Q: What is the target?

A: It is a MarR-type helix-turn-helix domain protein from an unclassified Chloroflexota bacterium.

Target sequence: MVTGTNKAKLVQHILDLQEKLEQLEQALRPIIPKDWLSVDLTMPQLKVMLTLSKEGPARMSDLASNLGVTLATATGIVDRLVEKGYLTRESFPGDRRVVMCRLSKEGEEFMNRLWQSGRTQVERILEVMTPDQLRYVARGTEIFIEAARKLQQDSDQQDKVTLP

Q: The starting design is a 92-residue minibinder with this sequence: SDMTAEELSSARDELYRDILAARAAYRAMKREGRSREEIEAFAERARRIATRRAFDFDRHYFRLKRRHPDEVTEELQRRYVELMLAWLFYIN

Modelled complex:
């Protein structure tokens, strides 16, 4: 009982801290690498690349549905990305009417740089910390990762097991 | 019709603010212990709305860039990238 009440207050406090951290991260101007300012990609094009990065190769019809656009519009977006070297297009071997899209090597590298932009922001914050502060952050992060992995294992098991 | 750089700057700020508000609302729902179904429905709706608005903004931005490139200052381009990153990381 007492432990459960204290735990709930600590959980809420940590959630409040996470919200404050996100607000601070938003207030910091992002480190925008110069190569991003020179990349002439539209947001629909980025959405396609994000979908392929997360879910792997996809059919043109699935991309159109994900974007909320017609098949013709999705095809045009993909054509632009193929022209830029970020996507490749393939016919499905068993049905040439099925067009599959996937990230090229250059497309994968671009998406990796995109994700690393968030790491660059974290590196800025870490660089202003003392070694002692870094040790505390590292330990807290380790604990969070361990808990998240345990929750993932419990979720997989709950498909067949009644909760206590 | 074509939007001016000033109109785009205002539309950018409005959309950026709304993306941050949707993120804050999503996090508030999680803290309140709302059901997983409610949270996922909110997130999916917010994603659809923000993405449609982002695509609409994008059409106007690139039209201005194509037709009046001298009006796309480095500052406007930087704010566009900031909007794009917020949309990409907070909505998707």
């Amino acid at each position: 009982m007492v432990t459960g009440t204290n735990k709930a207050k600590l959980v809420q406090h940590i959630l409040d801290l996470q919200e404050k951290l996100e607000q601070l991260e938003q207030a910091l101007r992002p480190i925008i690498p110069k190569d991003w300012l020179s990349v002439d990609l539209t947001m629909p094009q980025l959405k396609v690349m994000l979908t392929l990065s997360k879910e792997g190769p996809a059919r043109m019809s699935d991309l159109a549905s994900n974007l909320g656009v017609t098949l013709a519009t999705a095809t045009g977006i993909v054509d632009r990305l193929v022209e830029k070297g970020y996507l490749t297009r393939e016919s499905f071997p068993g049905d040439r009417r099925v067009v599959m899209c996937r990230l090229s090597k250059e497309g994968e590298e671009f998406m990796n740089r995109l994700w690393q932009s968030g790491r660059t922001q974290v590196e800025r914050i870490l660089e202003v910390m003392t070694p002692d502060q870094l040790r505390y952050v590292a330990r807290g992060t380790e604990i969070f990762i361990e808990a998240a992995r345990k929750l993932q294992q419990d979720s997989d098991q709950q498909d067949k097991v009644t909760l206590p | 019709s074509d939007m001016t750089a000033e109109e785009l700057s205002s539309a950018r700020d409005e959309l950026y603010r709304d993306i941050l508000a949707a993120r804050a609302a999503y996090r508030a729902m999680k803290r309140e212990g709302r059901s997983r179904e409610e949270i996922e429905a909110f997130a999916e709706r917010a994603r659809r709305i923000a993405t449609r608005r982002a695509f609409d903004f994008d059409r106007h931005y690139f039209r201005l860039k194509r037709r009046h490139p001298d009006e796309v200052t480095e500052e406007l381009q930087r704010r566009y990238v900031e909007l794009m990153l917020a949309w990409l990381f907070y909505i998707n």

Where does it sit?

A: Its first helix lies along the target's Glu19, Glu22 and Gln26. Its second and third helices cover the target's surface from Arg29 to Leu50, with outlying contacts such as Leu67 and Trp115. All structures and binding outcomes here are computed, not measured.

Q: The first trial is E75R, at a third-helix glutamate that grazes the target's Arg29. True or false: it is predicted to outperform the starting design.

A: False, the two tie. Arg75 finds no lasting partner, and the original contact is probably too slight to matter. Glu75 stays.

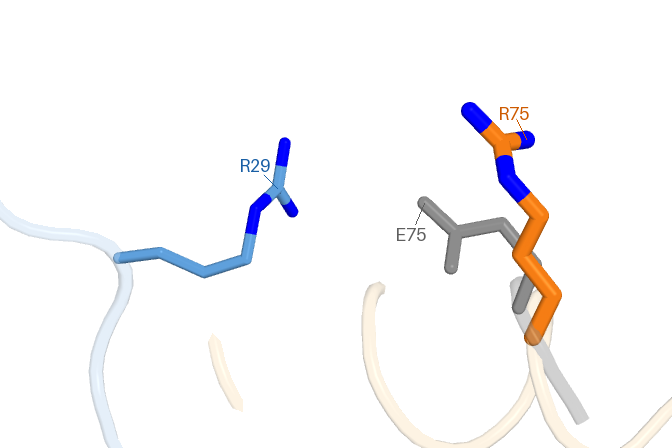
E75R beside the target's Arg29, with the old side chain gray, the new one orange and target residues blue. These views use one predicted model apiece and draw its polar contacts as dashes; the text goes by what most predictions agree on, which may be fewer bonds.

Q: Tyr80, in the binder's third helix, rests against the target's Met43. Is Y80D a predicted improvement?

A: No, a regression. Asp80 hardly reaches Met43, and binder Gln77 loses its hydrogen bond to the target. A short, charged side chain is likely a poor cover for methionine. Tyr80 stays.

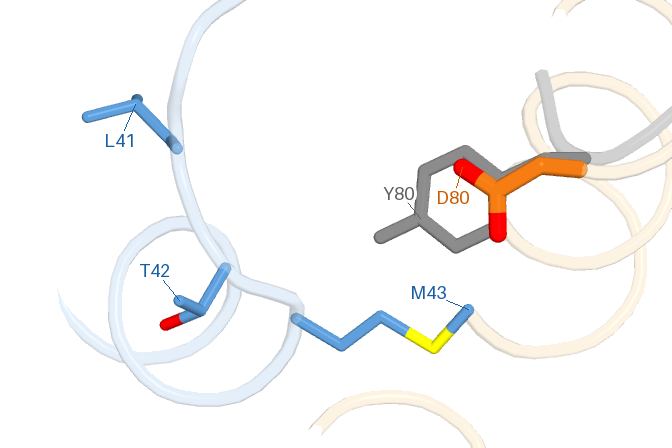
Y80D with the target's Leu41, Thr42 and Met43.

Q: Binder Gln77 makes that hydrogen bond with the backbone of the target's Leu37. Would Q77E make the binder better?

A: Probably not; predicted binding looks unchanged. Glutamate cannot donate a hydrogen bond and holds no contact here, so the bond seems dispensable. Gln77 stays.

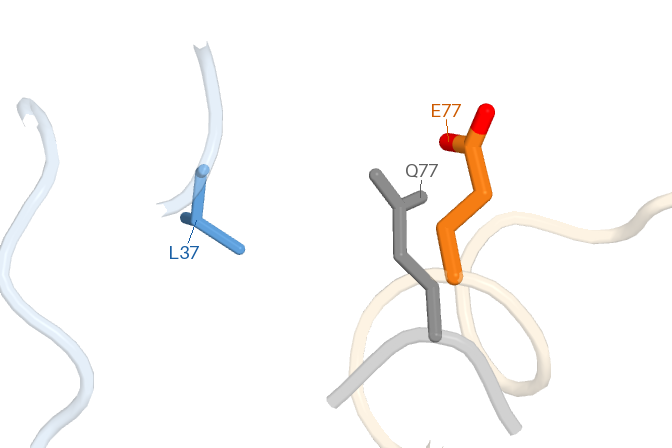
Q77E with the target's Leu37.

Q: Phe55, in the binder's second helix, touches the target's Met43, Pro44 and Leu67. True or false: F55M is expected to outperform the starting design.

A: True. Met55 keeps only Pro44, but binder Ala54 now meets the target's Met43, Glu74 meets its Leu37, and Tyr80 hydrogen-bonds to the Met43 backbone. Some contacts go, including those with the target's Leu50 and Trp115. A flexible side chain may let the helices settle better than a rigid ring does. F55M is carried forward as the best design so far.

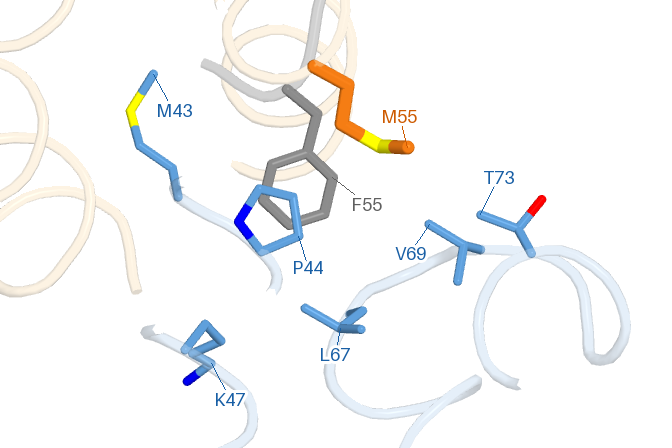
F55M with target residues including Met43, Pro44, Leu67 and Thr73.

Q: Binder Arg78 now lies against the target's Leu37. Does R78E improve predicted binding?

A: No, it is neither better nor worse. Glu78 touches the target's Ile32 and Leu37, and binder Phe89 regains Trp115, but salt bridges to the target's Asp40 and Arg29 disappear elsewhere. These changes may cancel. Arg78 stays.

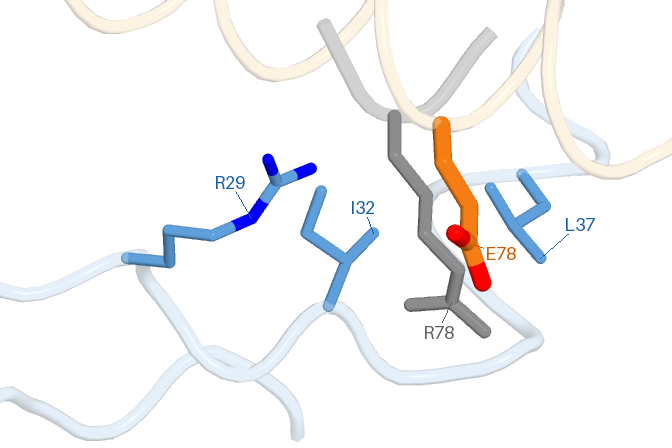
R78E with the target's Arg29, Ile32 and Leu37.

Q: Trp87, in the binder's third helix, contacts the target's Met43, Pro44 and Lys47. Would W87Y make the binder better?

A: Probably, yes, going by the prediction. Tyr87 keeps Met43 and Lys47. In the second helix, binder Arg47 and Thr51 gain hydrogen bonds to the backbones of the target's Ser65 and Leu67, and Thr51 meets its Val69. The smaller ring may let that helix approach, outweighing a few polar contacts lost elsewhere. W87Y joins F55M in the best design so far.

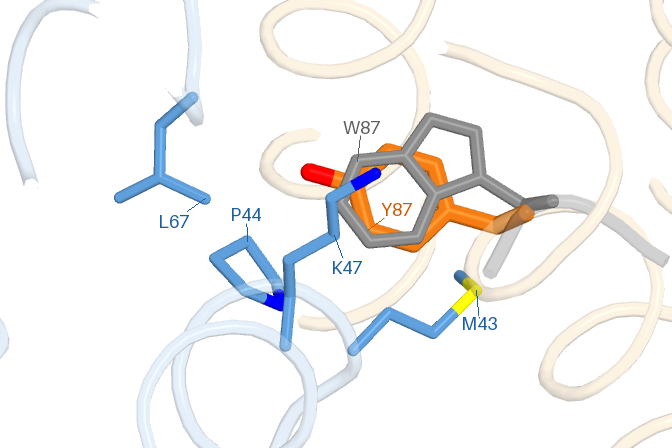
W87Y with the target's Met43, Pro44, Lys47 and Leu67.

Q: Binder Ala54 sits against the target's Met43. True or false: A54R is predicted to outperform the best design so far.

A: False, it underperforms by a wide margin. Arg54 still touches Met43, but binder Arg47 and Ile91 lose hydrogen bonds to the target's Ser65 and Lys47. A long, charged side chain probably crowds this nonpolar spot and disturbs the wider fit. Ala54 stays.

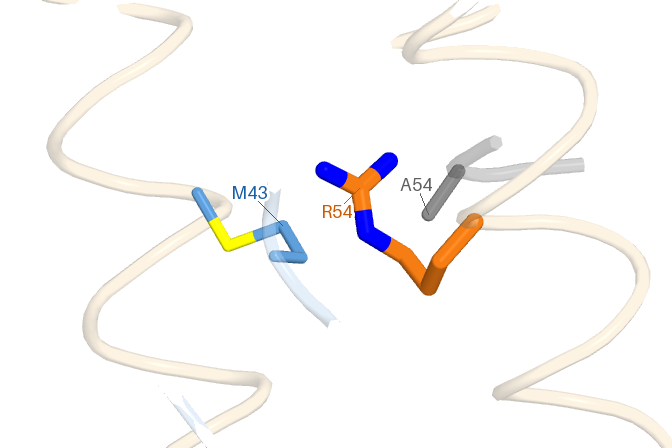
A54R with the target's Met43.

Q: Binder Tyr80 still leans on the target's Met43. Is Y80R a predicted improvement?

A: No, neither better nor worse. Arg80 trades that contact for a hydrogen bond to the backbone of the target's Leu41. Unlike aspartate, arginine seems to have the reach and hydrogen donors to compensate. Tyr80 stays.

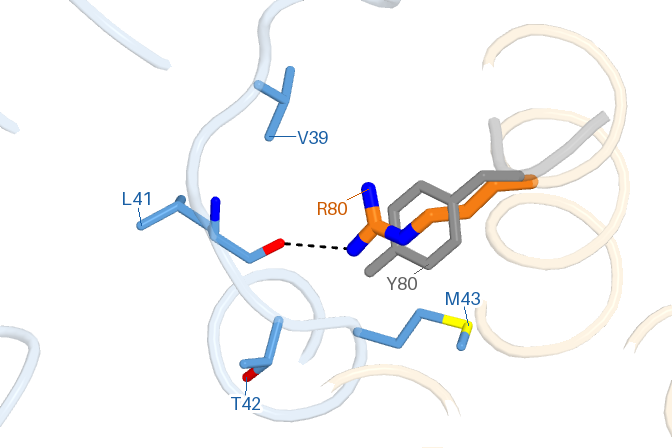
Y80R with the target's Val39, Leu41, Thr42 and Met43.

Q: Leu88, late in the binder's third helix, touches the target's Leu46, Lys47 and Leu50. Would L88A make the binder better?

A: Probably not; it looks unchanged in the model. Ala88 gives up Leu50 but keeps the others, and its backbone hydrogen-bonds to Lys47. Leucine's full bulk appears unnecessary, though Leu88 stays.

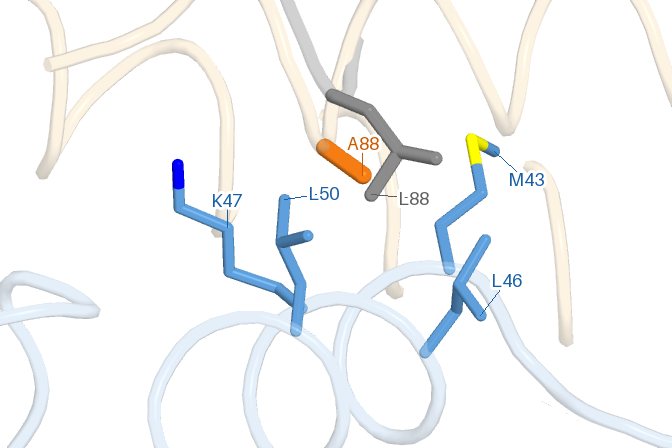
L88A with the target's Met43, Leu46, Lys47 and Leu50.

Q: Binder Arg48, in the second helix, just brushes the target's Gly68. True or false: R48M is expected to outperform the best design so far.

A: False, they tie. Met48 only skims the target's Leu67 and Gly68, probably too lightly for its nonpolar character to help. Arg48 stays.

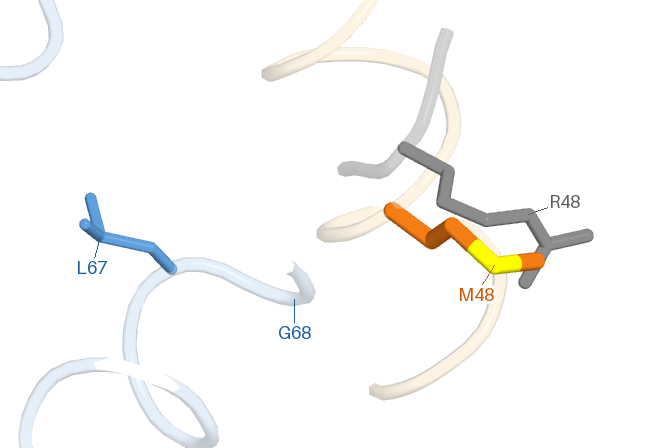
R48M with the target's Leu67 and Gly68.

Q: Leu20, in the binder's first helix, lies against the target's Gln26. Does L20V improve predicted binding?

A: No, it is neither better nor worse. The shorter valine scarcely reaches Gln26, suggesting that this contact adds little. Leu20 stays.

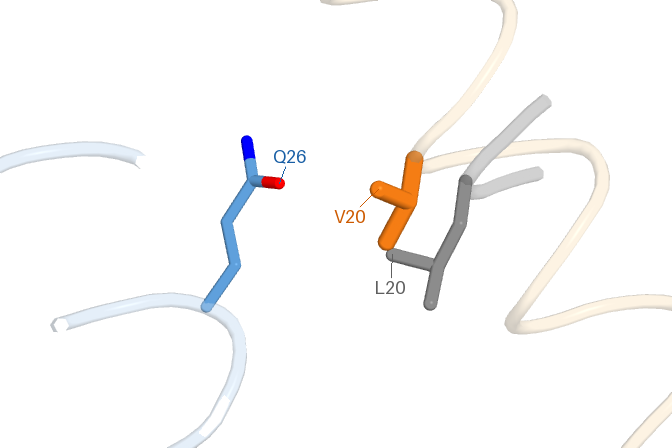
L20V with the target's Gln26.

Q: Binder Phe57 has only a glancing contact with the target's Met43. Would F57M make the binder better?

A: Probably not; the prediction looks unchanged. Met57 sits more firmly against Met43, but binder Met84 loses the target's Trp36, possibly offsetting the gain. Phe57 stays.

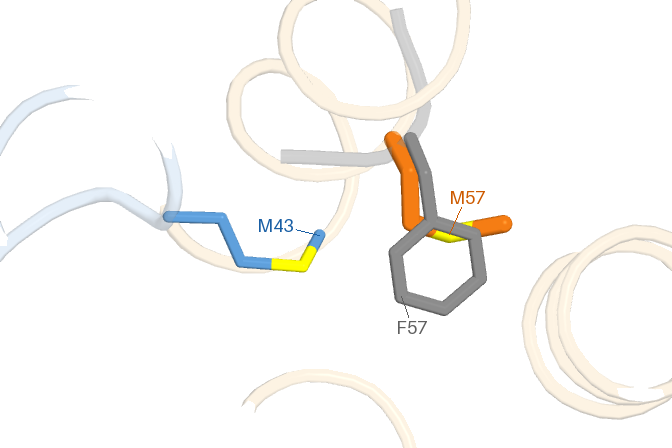
F57M with the target's Met43.

Q: Binder Leu88 again, against the target's Leu46, Lys47 and Leu50. True or false: L88R is predicted to outperform the best design so far.

A: False, it underperforms. Arg88 retains only Leu50, and binder Arg23, Arg47 and Met55 lose contacts too. Since alanine is tolerated, the likely trouble is a bulky positive group among leucines and beside a lysine. Leu88 stays.

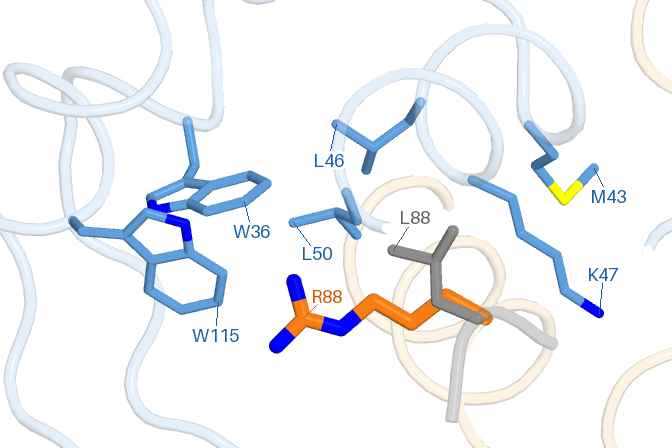
L88R with target residues including Leu46, Lys47 and Leu50.

Q: Arg27, in the binder's first helix, lies against the target's Glu22 and forms a salt bridge with it. Is R27K a predicted improvement?

A: No, neither better nor worse. Lys27 keeps the charge and the bridge with less surrounding contact, apparently a minor difference. Arg27 stays.

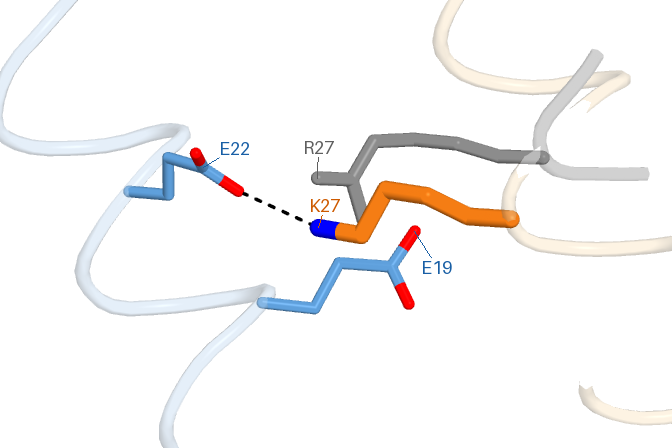
R27K with the target's Glu19 and Glu22.

Q: In the best design so far, Arg78 only grazes the target's Ile32 and Leu37. Would R78I make the binder better?

A: Probably not; modelled binding looks unchanged. Ile78 touches both just as faintly. With glutamate also neutral, this position seems peripheral. Arg78 stays.

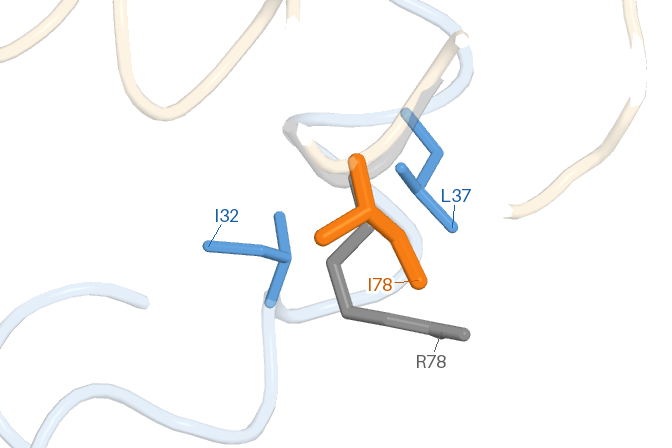
R78I with the target's Ile32 and Leu37.

Q: Binder Glu74 rests on the target's Leu37. True or false: E74V is expected to outperform the best design so far.

A: False, they tie. Valine suits leucine chemically, but Val74 makes only faint contact, perhaps because it is too short. Glu74 stays.

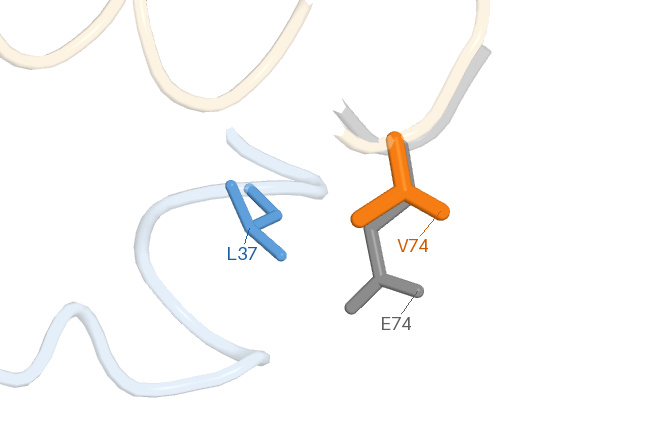
E74V with the target's Leu37.

Q: Binder Arg27 still pairs with the target's Glu22. Does the substitution R27V improve predicted binding?

A: No, it is neither better nor worse. Val27 holds no contact, and at the target's Arg29 a hydrogen bond from binder Tyr90 replaces a salt bridge from Glu82. The bridge from position 27 seems expendable, perhaps because binder Arg23 also pairs with Glu22. Arg27 stays.

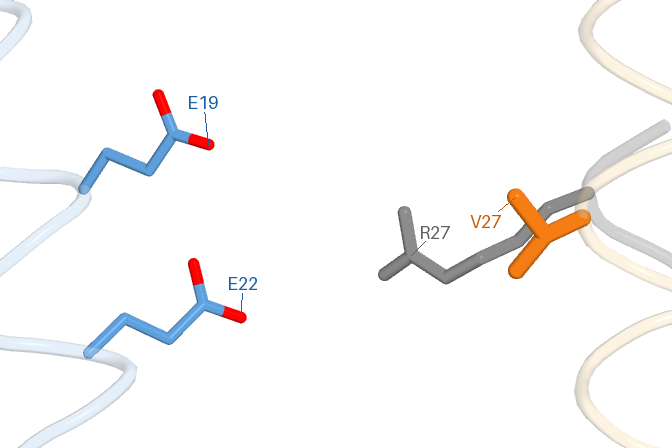
R27V with the target's Glu19 and Glu22.

Q: Which design is best overall?

A: The one carrying F55M and W87Y. It is predicted to bind far better than the start, with a confidently modelled interface.

Final sequence: SDMTAEELSSARDELYRDILAARAAYRAMKREGRSREEIEAFAERARRIATRRAMDFDRHYFRLKRRHPDEVTEELQRRYVELMLAYLFYIN

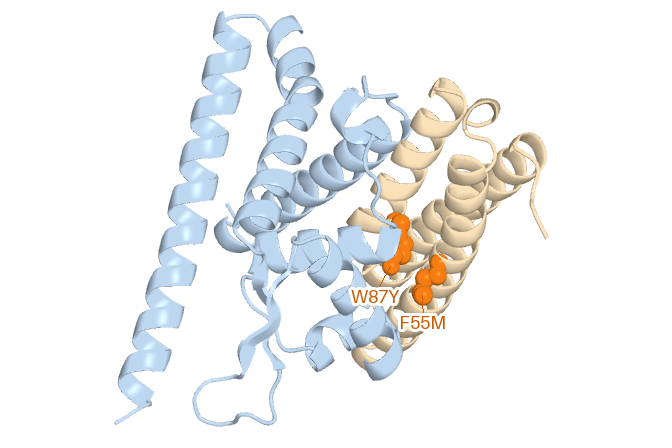
The final complex, with the target pale blue, the binder pale orange and the side chains that differ from the start as orange spheres.

Q: What does this target want from a binder?

A: The predictions favor a close, largely nonpolar fit around the target's Met43, Pro44 and Lys47. On the binder, that means a small alanine at 54, methionine over phenylalanine at 55, and tyrosine over tryptophan at 87. Position 80 takes tyrosine or arginine, and 88 takes leucine or alanine.

Binder Asp58, Phe62, Val81, Met84, Leu85 and Phe89 extend the modelled interface, while Arg47 and Thr51 hydrogen-bond to the target's backbone, though none of these is substituted here. The substitutions at 20, 27, 48, 57, 74, 75, 77 and 78 make little predicted difference. What the predictions disfavor is charge pressed against the nonpolar center: arginine at 88, aspartate at 80 and, above all, arginine at 54.